Mutating a minibinder against UvsY

The target was UvsY: MNLEDLKEEAKKDLPILNHEHMEQESFKNQIIKPKWLEYKTNFEQLLIMRRSEHQKLYREKWEYYGGKSDAKVYAARPFDIKVLKNDLQMYIQSDDEILELQNKIAYYELIIKYIEGVVKSIDNRGWDIRHAQDWKKFEAGMI

The starting minibinder was: MDELFERLLAQIPEPALRRKVRRFYDREARRGSPRIQAVIAAIAVEIVLLENGKSPEEAKEAEDRVHKELREELERAERQ

Predicted starting complex, target first:
């Protein structure tokens, strides 16, 4: 269920295909909207966990680059450069583990943003069905 | 990293899930650096497991394990 998979599923869910039975197209919204909201919730849970992990990792790296970590940490990953307080942010923001975690967070944010767009399109779909039904009523009243 | 990734995928018993993870990885990792490719490989495992009924916690644990092993392989290769 990567971005491409979600796009493929949206292509199946969003079109109004049965113009003869707009009531059925309207009922479809009741099926697809909860599904897409569940997708959103699953990715939001992952994002919350990764943001919490990022806060903890950031503090850990602040200590590490500031020379304040446990001696075992420096035995495993030597770092003997004396970093001024003003430069700590630069070292942390270029740290590979921080960058990788930020990339995970960015990926989940991209997916959630796409899902939010699909949910908005489902709501718009409901409005489009209503307008099409109103046009049918207008045409029938002219006959 | 490709050999290690295939060994990690073999730990998923369902062949259909392994194919979904490979498809995800092949589509998403094509343009990334090795470190980004490792992140994408791990996310691919996580998302496919989540799609197939695993809890978010289980999916995260699998992702963390895959990412750790791939990162350690990359770090080993860089020291050589």
């Amino acid at each position: 269920m990567n971005l491409e998979d979600l796009k493929e599923e949206a292509k199946k869910d969003l079109p109004i295909l049965n113009h003869e039975h707009m009531e059925q197209e309207s009922f479809k919204n009741q099926i697809i909207k909860p599904k897409w909201l569940e997708y959103k919730t699953n990715f939001e849970q992952l994002l919350i966990m990764r943001r919490s992990e990022h806060q903890k990792l950031y503090r850990e790296k602040w200590e590490y680059y500031g020379g304040k970590s446990d001696a075992k940490v420096y035995a495993a990953r030597p770092f003997d450069i004396k970093v001024l307080k003003n430069d700590l942010q630069m070292y942390i923001q270029s740290d590979d583990e921080i960058l990788e975690l930020q990339n995970k967070i960015a990926y989940y944010e991209l997916i959630i943003k796409y899902i939010e767009g699909v949910v908005k399109s489902i709501d718009n779909r409901g409005w489009d069905i209503r307008h099409a039904q109103d046009w049918k009523k207008f045409e029938a009243g002219m006959i | 990293m490709d050999e290690l990734f295939e060994r990690l995928l073999a730990q998923i018993p369902e062949p259909a899930l392994r194919r979904k993870v490979r498809r995800f990885y092949d589509r998403e990792a094509r343009r990334g650096s090795p470190r980004i490719q490792a992140v994408i490989a791990a996310i691919a495992v996580e998302i496919v497991l989540l799609e197939n009924g695993k809890s978010p916690e289980e999916a995260k644990e699998a992702e963390d394990r895959v990412h750790k092993e791939l990162r350690e392989e990359l770090e080993r290769a860089e020291r050589q």

All structures and binding effects described here were predicted by computation, and none was measured.

The first candidate was I36G, in the binder's third helix, where the isoleucine rested against target N103. The modelled interaction got stronger, and this became the incumbent, the design to beat. Glycine made no lasting contact, but binder I47 now reached target Y108. Removing the branched side chain may have let the helix settle more favorably.

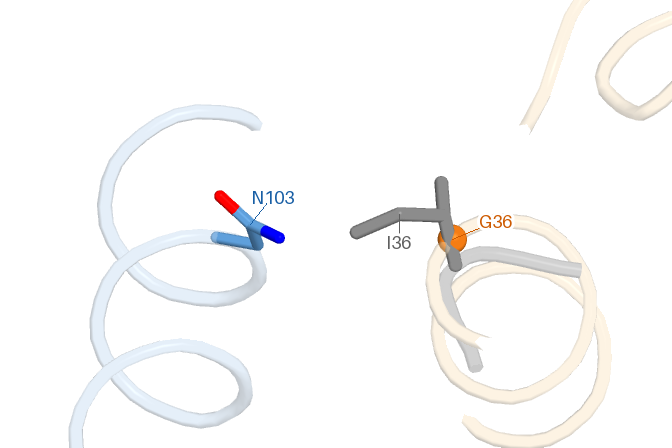
I36G beside target N103, with the old side chain in gray, the new residue in orange and the target in blue. Throughout, dashed lines are the polar contacts of just the one model drawn; the discussion ignores those that don't recur across predictions.

D64N changed a fourth-helix aspartate that formed a salt bridge with target R50 while lying near the like-charged target E53. It was predicted to be severely damaging and was dropped. No reliable binding arrangement emerged. Asparagine is nearly the same size but neutral, so the attraction to R50 probably mattered more than any repulsion from E53.

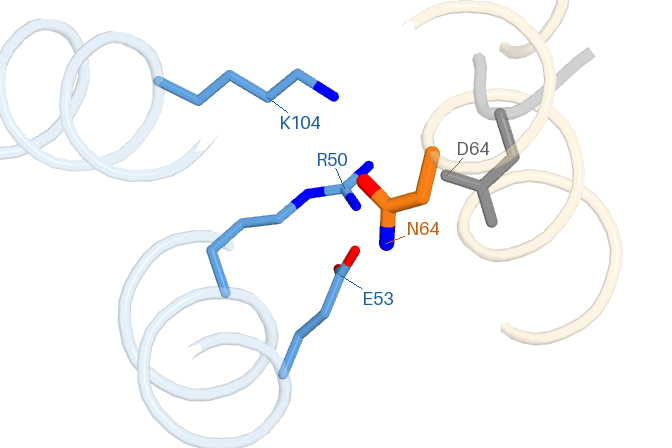
D64N laid onto the incumbent's pose, with target R50, E53 and K104.

Next came L50Q, at a third-helix leucine lying against target L46. This was predicted to be advantageous and was carried forward. Glutamine still touched L46 and added hydrogen bonds to target Q45 and the backbone of target N42, while binder P56 picked up target M49. The amide likely suited this spot by finding polar partners without giving up the packing.

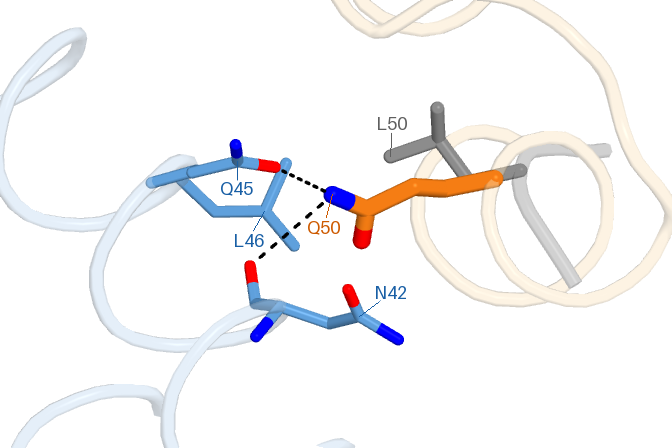
L50Q with target N42, Q45 and L46.

L49A shortened the neighboring binder leucine, which had no persistent contact with UvsY. The modelled interaction became much weaker, so leucine stayed. The variant could not be placed with confidence. Interface contacts do not explain this, though the leucine may have supported the binder's own fold.

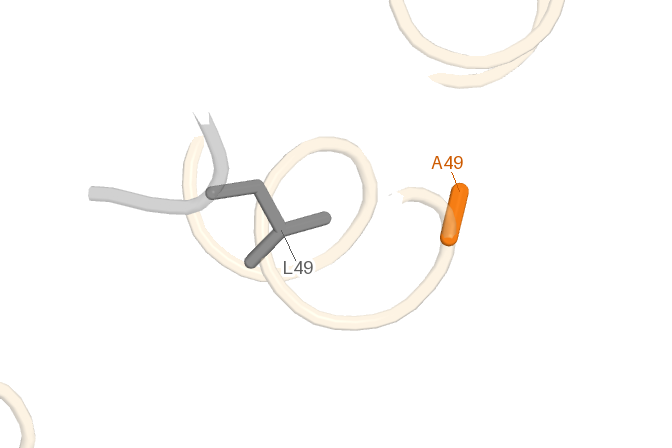
L49A laid onto the incumbent's pose, with no target residue close enough to draw.

In the second helix, K20L replaced a lysine that had no regular partner on the target. The modelled interaction strengthened, making this the incumbent. Leucine nestled against target L6, I111 and Y114, and the binder shifted: its E14 and A16 met target W36, and its L17 met target Y39. In exchange, binder R23 lost its salt bridge to target D5, and binder F24 and E28 let go of target N2. Covering a hydrophobic patch apparently outweighed those losses.

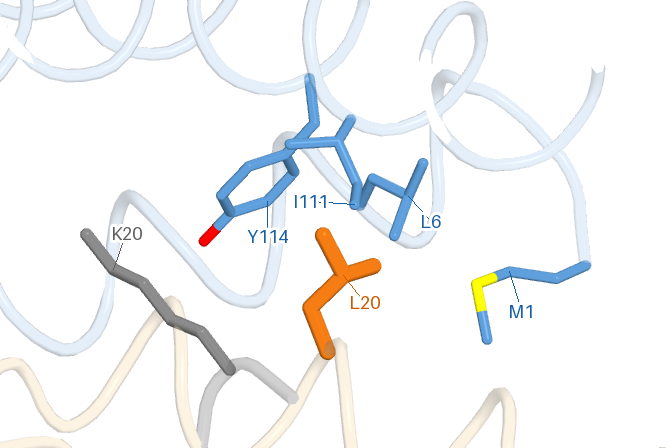
K20L with the old binder laid onto the new pose, showing target M1, L6, I111 and Y114.

I43Y put an aromatic ring in the third helix, where isoleucine fitted against target K104 and Y108. It was predicted to be highly damaging and was discarded. There was no trustworthy pose to inspect, but tyrosine was plausibly too bulky for this closely packed site.

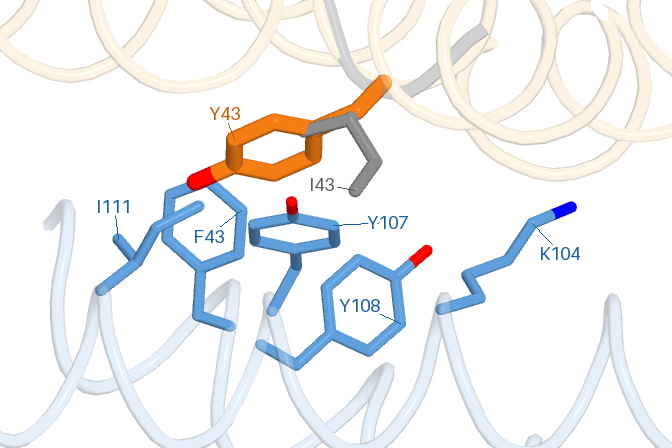
I43Y laid onto the incumbent's pose, with target F43, K104, Y107, Y108 and I111.

R23K exchanged a second-helix arginine that now leaned on target M1. The mutation was predicted to be tolerated, without displacing the incumbent. Lysine found no steady partner, suggesting that the contact with M1 contributed little.

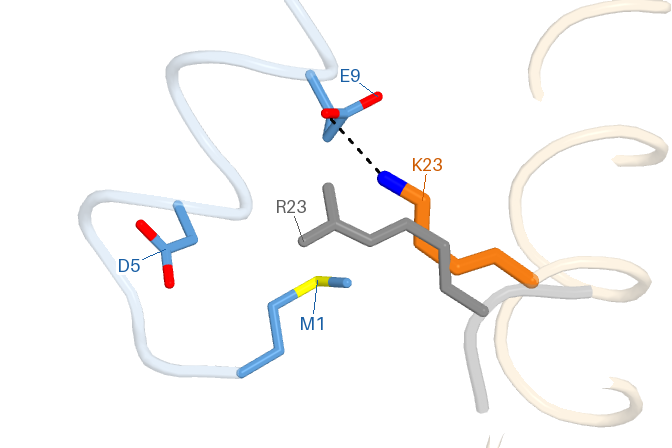
R23K near target M1, D5 and E9.

E63Q neutralized a fourth-helix glutamate that formed salt bridges with target R50 and K104 and a hydrogen bond with target Y108. The modelled interaction was essentially unchanged, and the incumbent stood. Glutamine hydrogen-bonded to the same residues, so a negative charge seemed dispensable here.

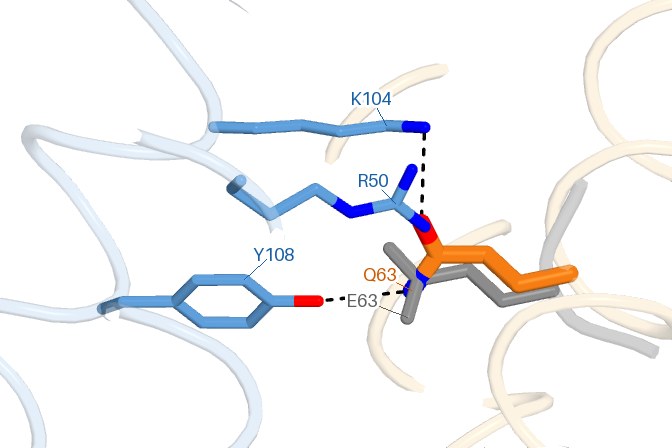
E63Q with target R50, K104 and Y108.

A16I enlarged a second-helix alanine that touched target W36. It was predicted to be tolerated but was not adopted. Isoleucine kept W36 and extended to target D13 and Y114. There seemed to be room for it, although placing a hydrocarbon beside an aspartate may have offset the added packing.

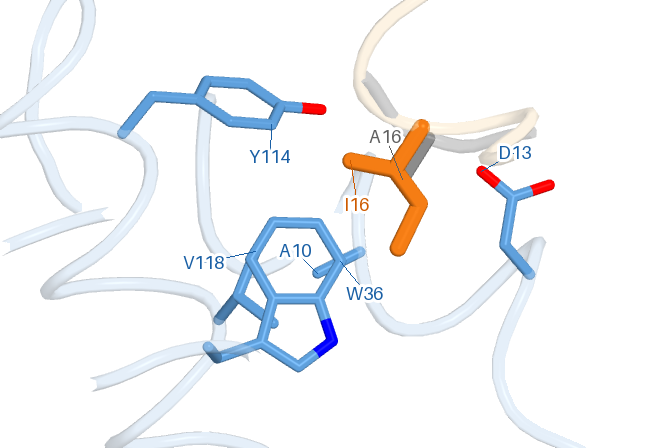
A16I among target A10, D13, W36, Y114 and V118.

In the fourth helix, E57Y replaced a glutamate that only grazed target M49. The modelled interaction held level, leaving the incumbent in place. Tyrosine made fuller contact with the methionine, ordinarily an agreeable pairing, but perhaps too peripheral here to matter.

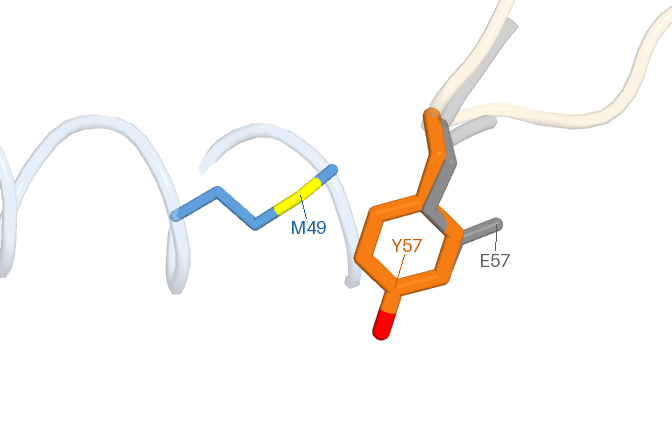
E57Y beside target M49.

R35Q removed the charge from a third-helix arginine that formed salt bridges with target D96 and E100. This was predicted to be tolerated, and the incumbent kept its arginine. Glutamine held no target residue, while binder H67 gained a hydrogen bond to E100. That bond may have compensated, or the bridges may have been worth little in competition with water.

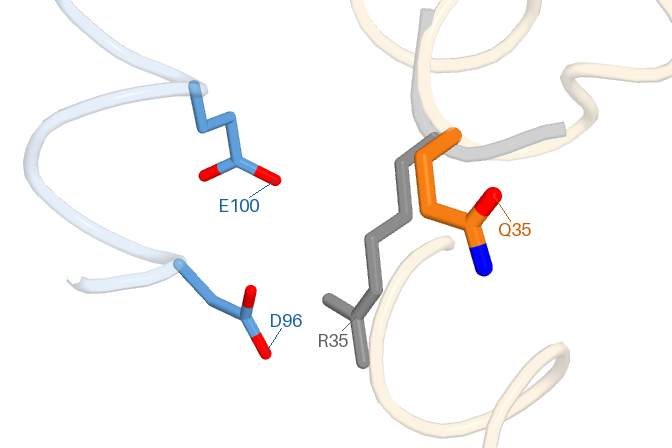
R35Q with target D96 and E100.

L9I swapped a first-helix leucine, which made no sustained target contact, for its isomer. Predicted binding stayed about the same, and the mutation was set aside. Isoleucine likewise remained off the interface, and the fold presumably accommodated either shape.

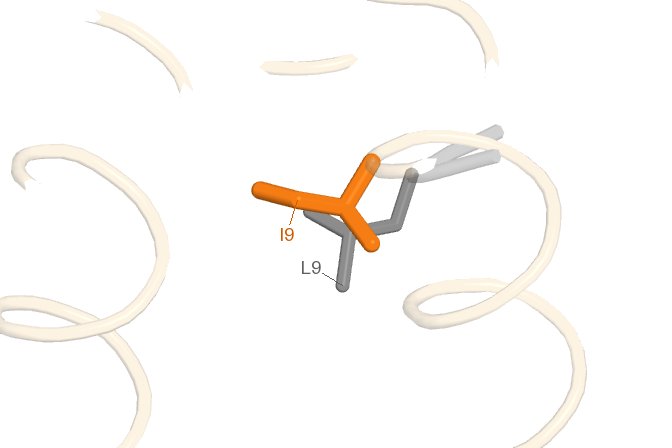
L9I, with no target residue near enough to show.

E28D shortened a second-helix glutamate that lay against target Y107 and hydrogen-bonded to it. The modelled interaction got far weaker, and the candidate was rejected. No dependable complex was obtained. Since the charge was preserved, the likely cause was lost reach toward Y107, or aspartate's poorer fit in a helix.

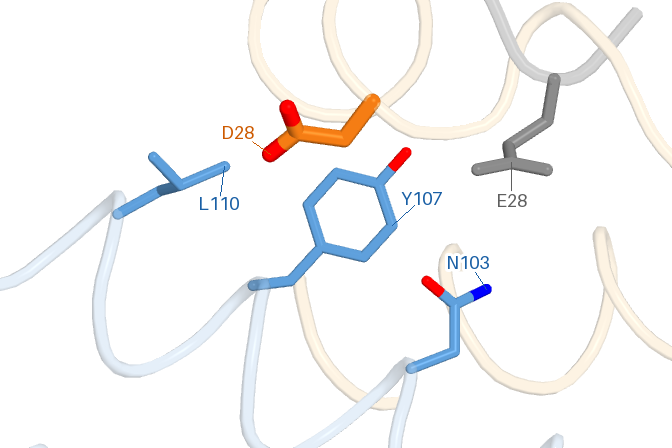
E28D laid onto the incumbent's pose, with target N103, Y107 and L110.

E63D made the same shortening at the fourth-helix glutamate that engaged target R50, K104 and Y108. It was predicted to be very damaging and was not kept. The binder's placement became uncertain. As neutral glutamine had been tolerated, the trouble may have been a carboxylate held awkwardly close to the backbone.

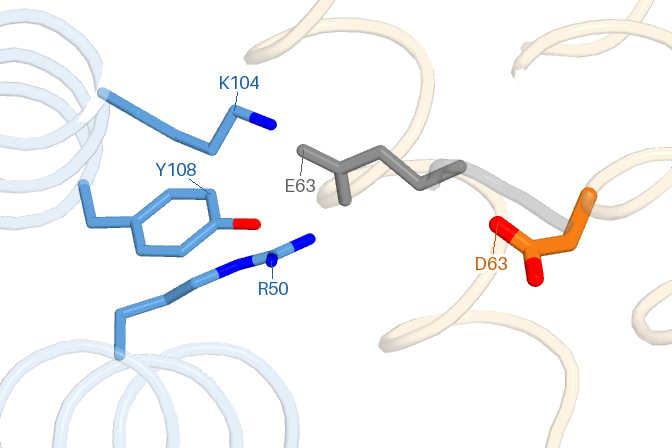
E63D laid onto the incumbent's pose, with target R50, K104 and Y108.

K60F replaced a fourth-helix lysine that stretched across target L46, M49 and R50, pairing with target E53 but bringing its charge close to that of R50. The modelled interaction got neither stronger nor weaker, so lysine remained. Phenylalanine preserved the packing while shedding both the attraction and the repulsion, which may have roughly cancelled.

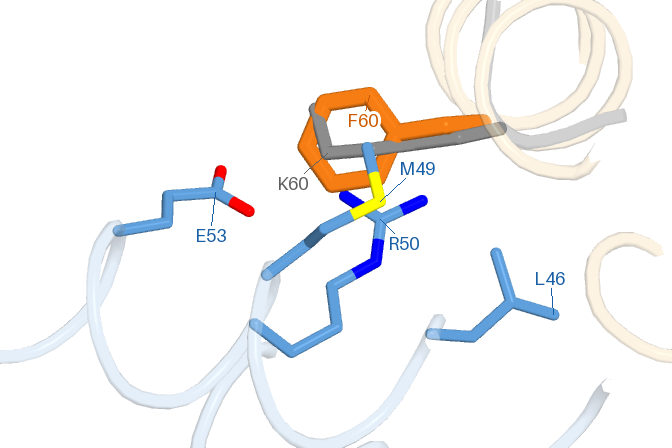
K60F with target L46, M49, R50 and E53.

E63W introduced tryptophan in place of the binder glutamate facing target R50, K104 and Y108. The modelled interaction weakened sharply, and the incumbent was retained. No convincing pose was found. A large, rigid indole probably could not fit where glutamate and glutamine had.

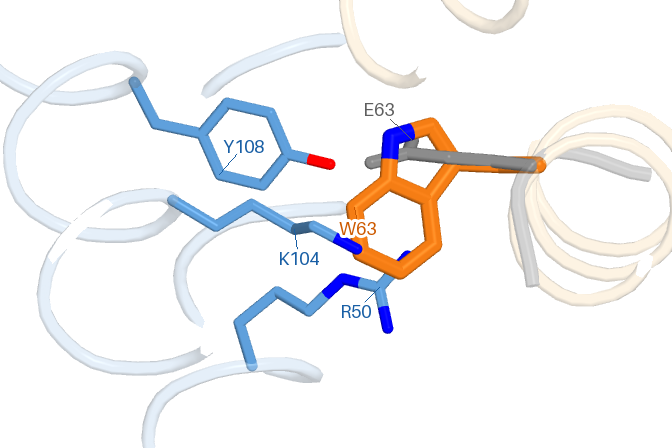
E63W laid onto the incumbent's pose, with target R50, K104 and Y108.

E46K reversed the charge of a third-helix glutamate resting on target F43 and L46. It was predicted to be strongly damaging and went no further. The complex was left poorly defined. This glutamate had paired with target R50 in the starting design, so lysine may have been repelled by that nearby positive charge.

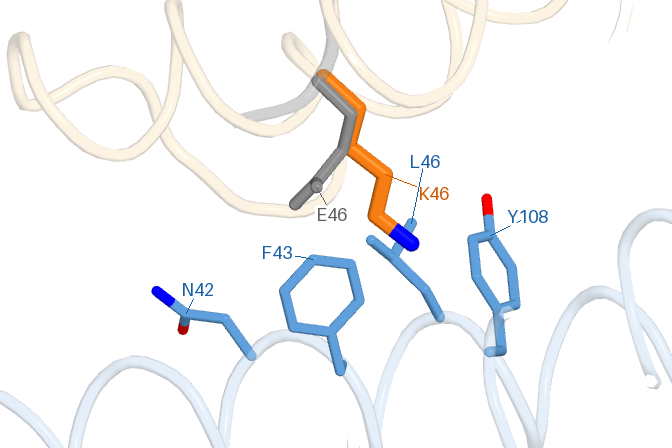
E46K laid onto the incumbent's pose, with target N42, F43, L46 and Y108.

E14N altered a binder loop glutamate that touched target W36 and sat near the like-charged target D13. It was predicted to be tolerated, with no change of incumbent. Asparagine lay against both W36 and target Y39, but neither the added contact nor relief from repulsion appeared to count for much.

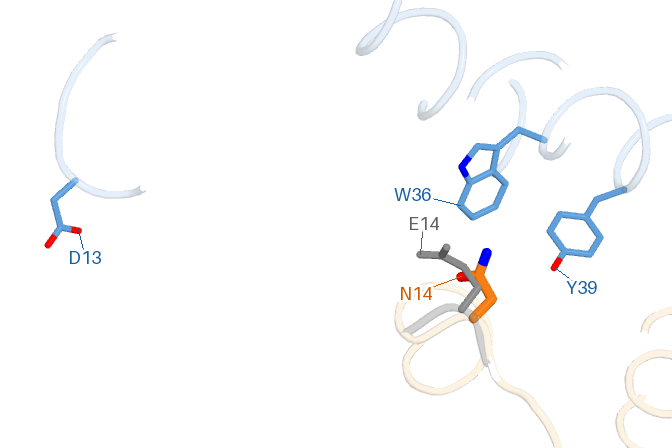
E14N with target D13, W36 and Y39.

P13E+E63G changed both a loop proline with no stable target contact and the fourth-helix glutamate that held target R50, K104 and Y108. The pair was predicted to be advantageous and became the incumbent. Neither new residue engaged UvsY steadily, yet binder E14 gained a salt bridge to target K35, binder D64 gained one to target K104, and binder H67 hydrogen-bonded to target E100. Glycine may have cleared the way for D64 to take over K104, whereas aspartate or tryptophan at binder position 63 could have disturbed that charged cluster. Neither mutation was tried alone, so the credit cannot be assigned.

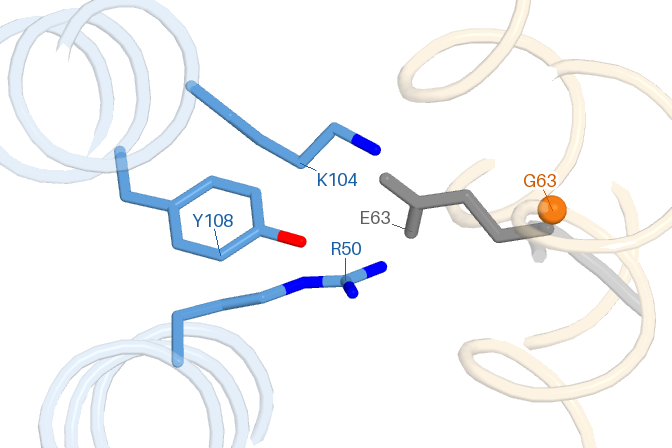
E63G with target R50, K104 and Y108.

The best design overall carried P13E+K20L+I36G+L50Q+E63G. Its modelled interaction was far stronger than that of the starting design, and its interface was predicted with confidence.

Its sequence was: MDELFERLLAQIEEPALRRLVRRFYDREARRGSPRGQAVIAAIAVEIVLQENGKSPEEAKEAGDRVHKELREELERAERQ

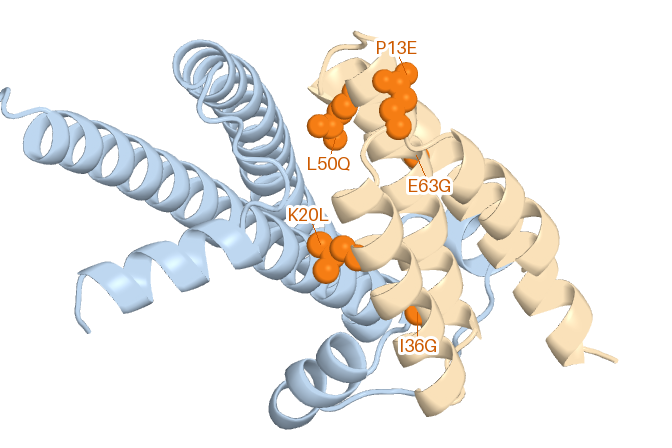
The whole final complex, with UvsY in pale blue, the binder in pale orange and the side chains that differ from the start as orange spheres.

Taken together, the predictions favored a binder that covered the aromatic and hydrophobic face of the UvsY helices with well-fitted nonpolar side chains. In the second helix, binder L17 lay on target W36 and Y39, binder L20 on target I111 and Y114, and binder F24 on target Y107, L110 and I111. In the third, binder I43 met target K104, Y107 and Y108, and binder I47 met target F43. Around this packing, the predictions favored polar side chains long enough to reach a hydrogen-bonding partner, notably binder Q50 for target N42 and binder E28 for target Y107.

The target's basic patch was best served in the models by acidic residues at binder positions 46 and 64, with both pairing with target R50 and the latter also with target K104. Binder position 63 needed no charge, accepting glutamine or, alongside P13E, glycine. Glycine was also preferred to isoleucine at binder position 36, while the substitutions tried at binder positions 9, 14, 16, 23, 35, 57 and 60 made little difference, even when they added contacts. The changes to avoid in the binder, by these predictions, were large aromatics at 43 or 63, aspartate at 28 or 63, a positive charge at 46, loss of the charge at 64, and trimming L49 to alanine, even though that leucine had no steady contact with the target.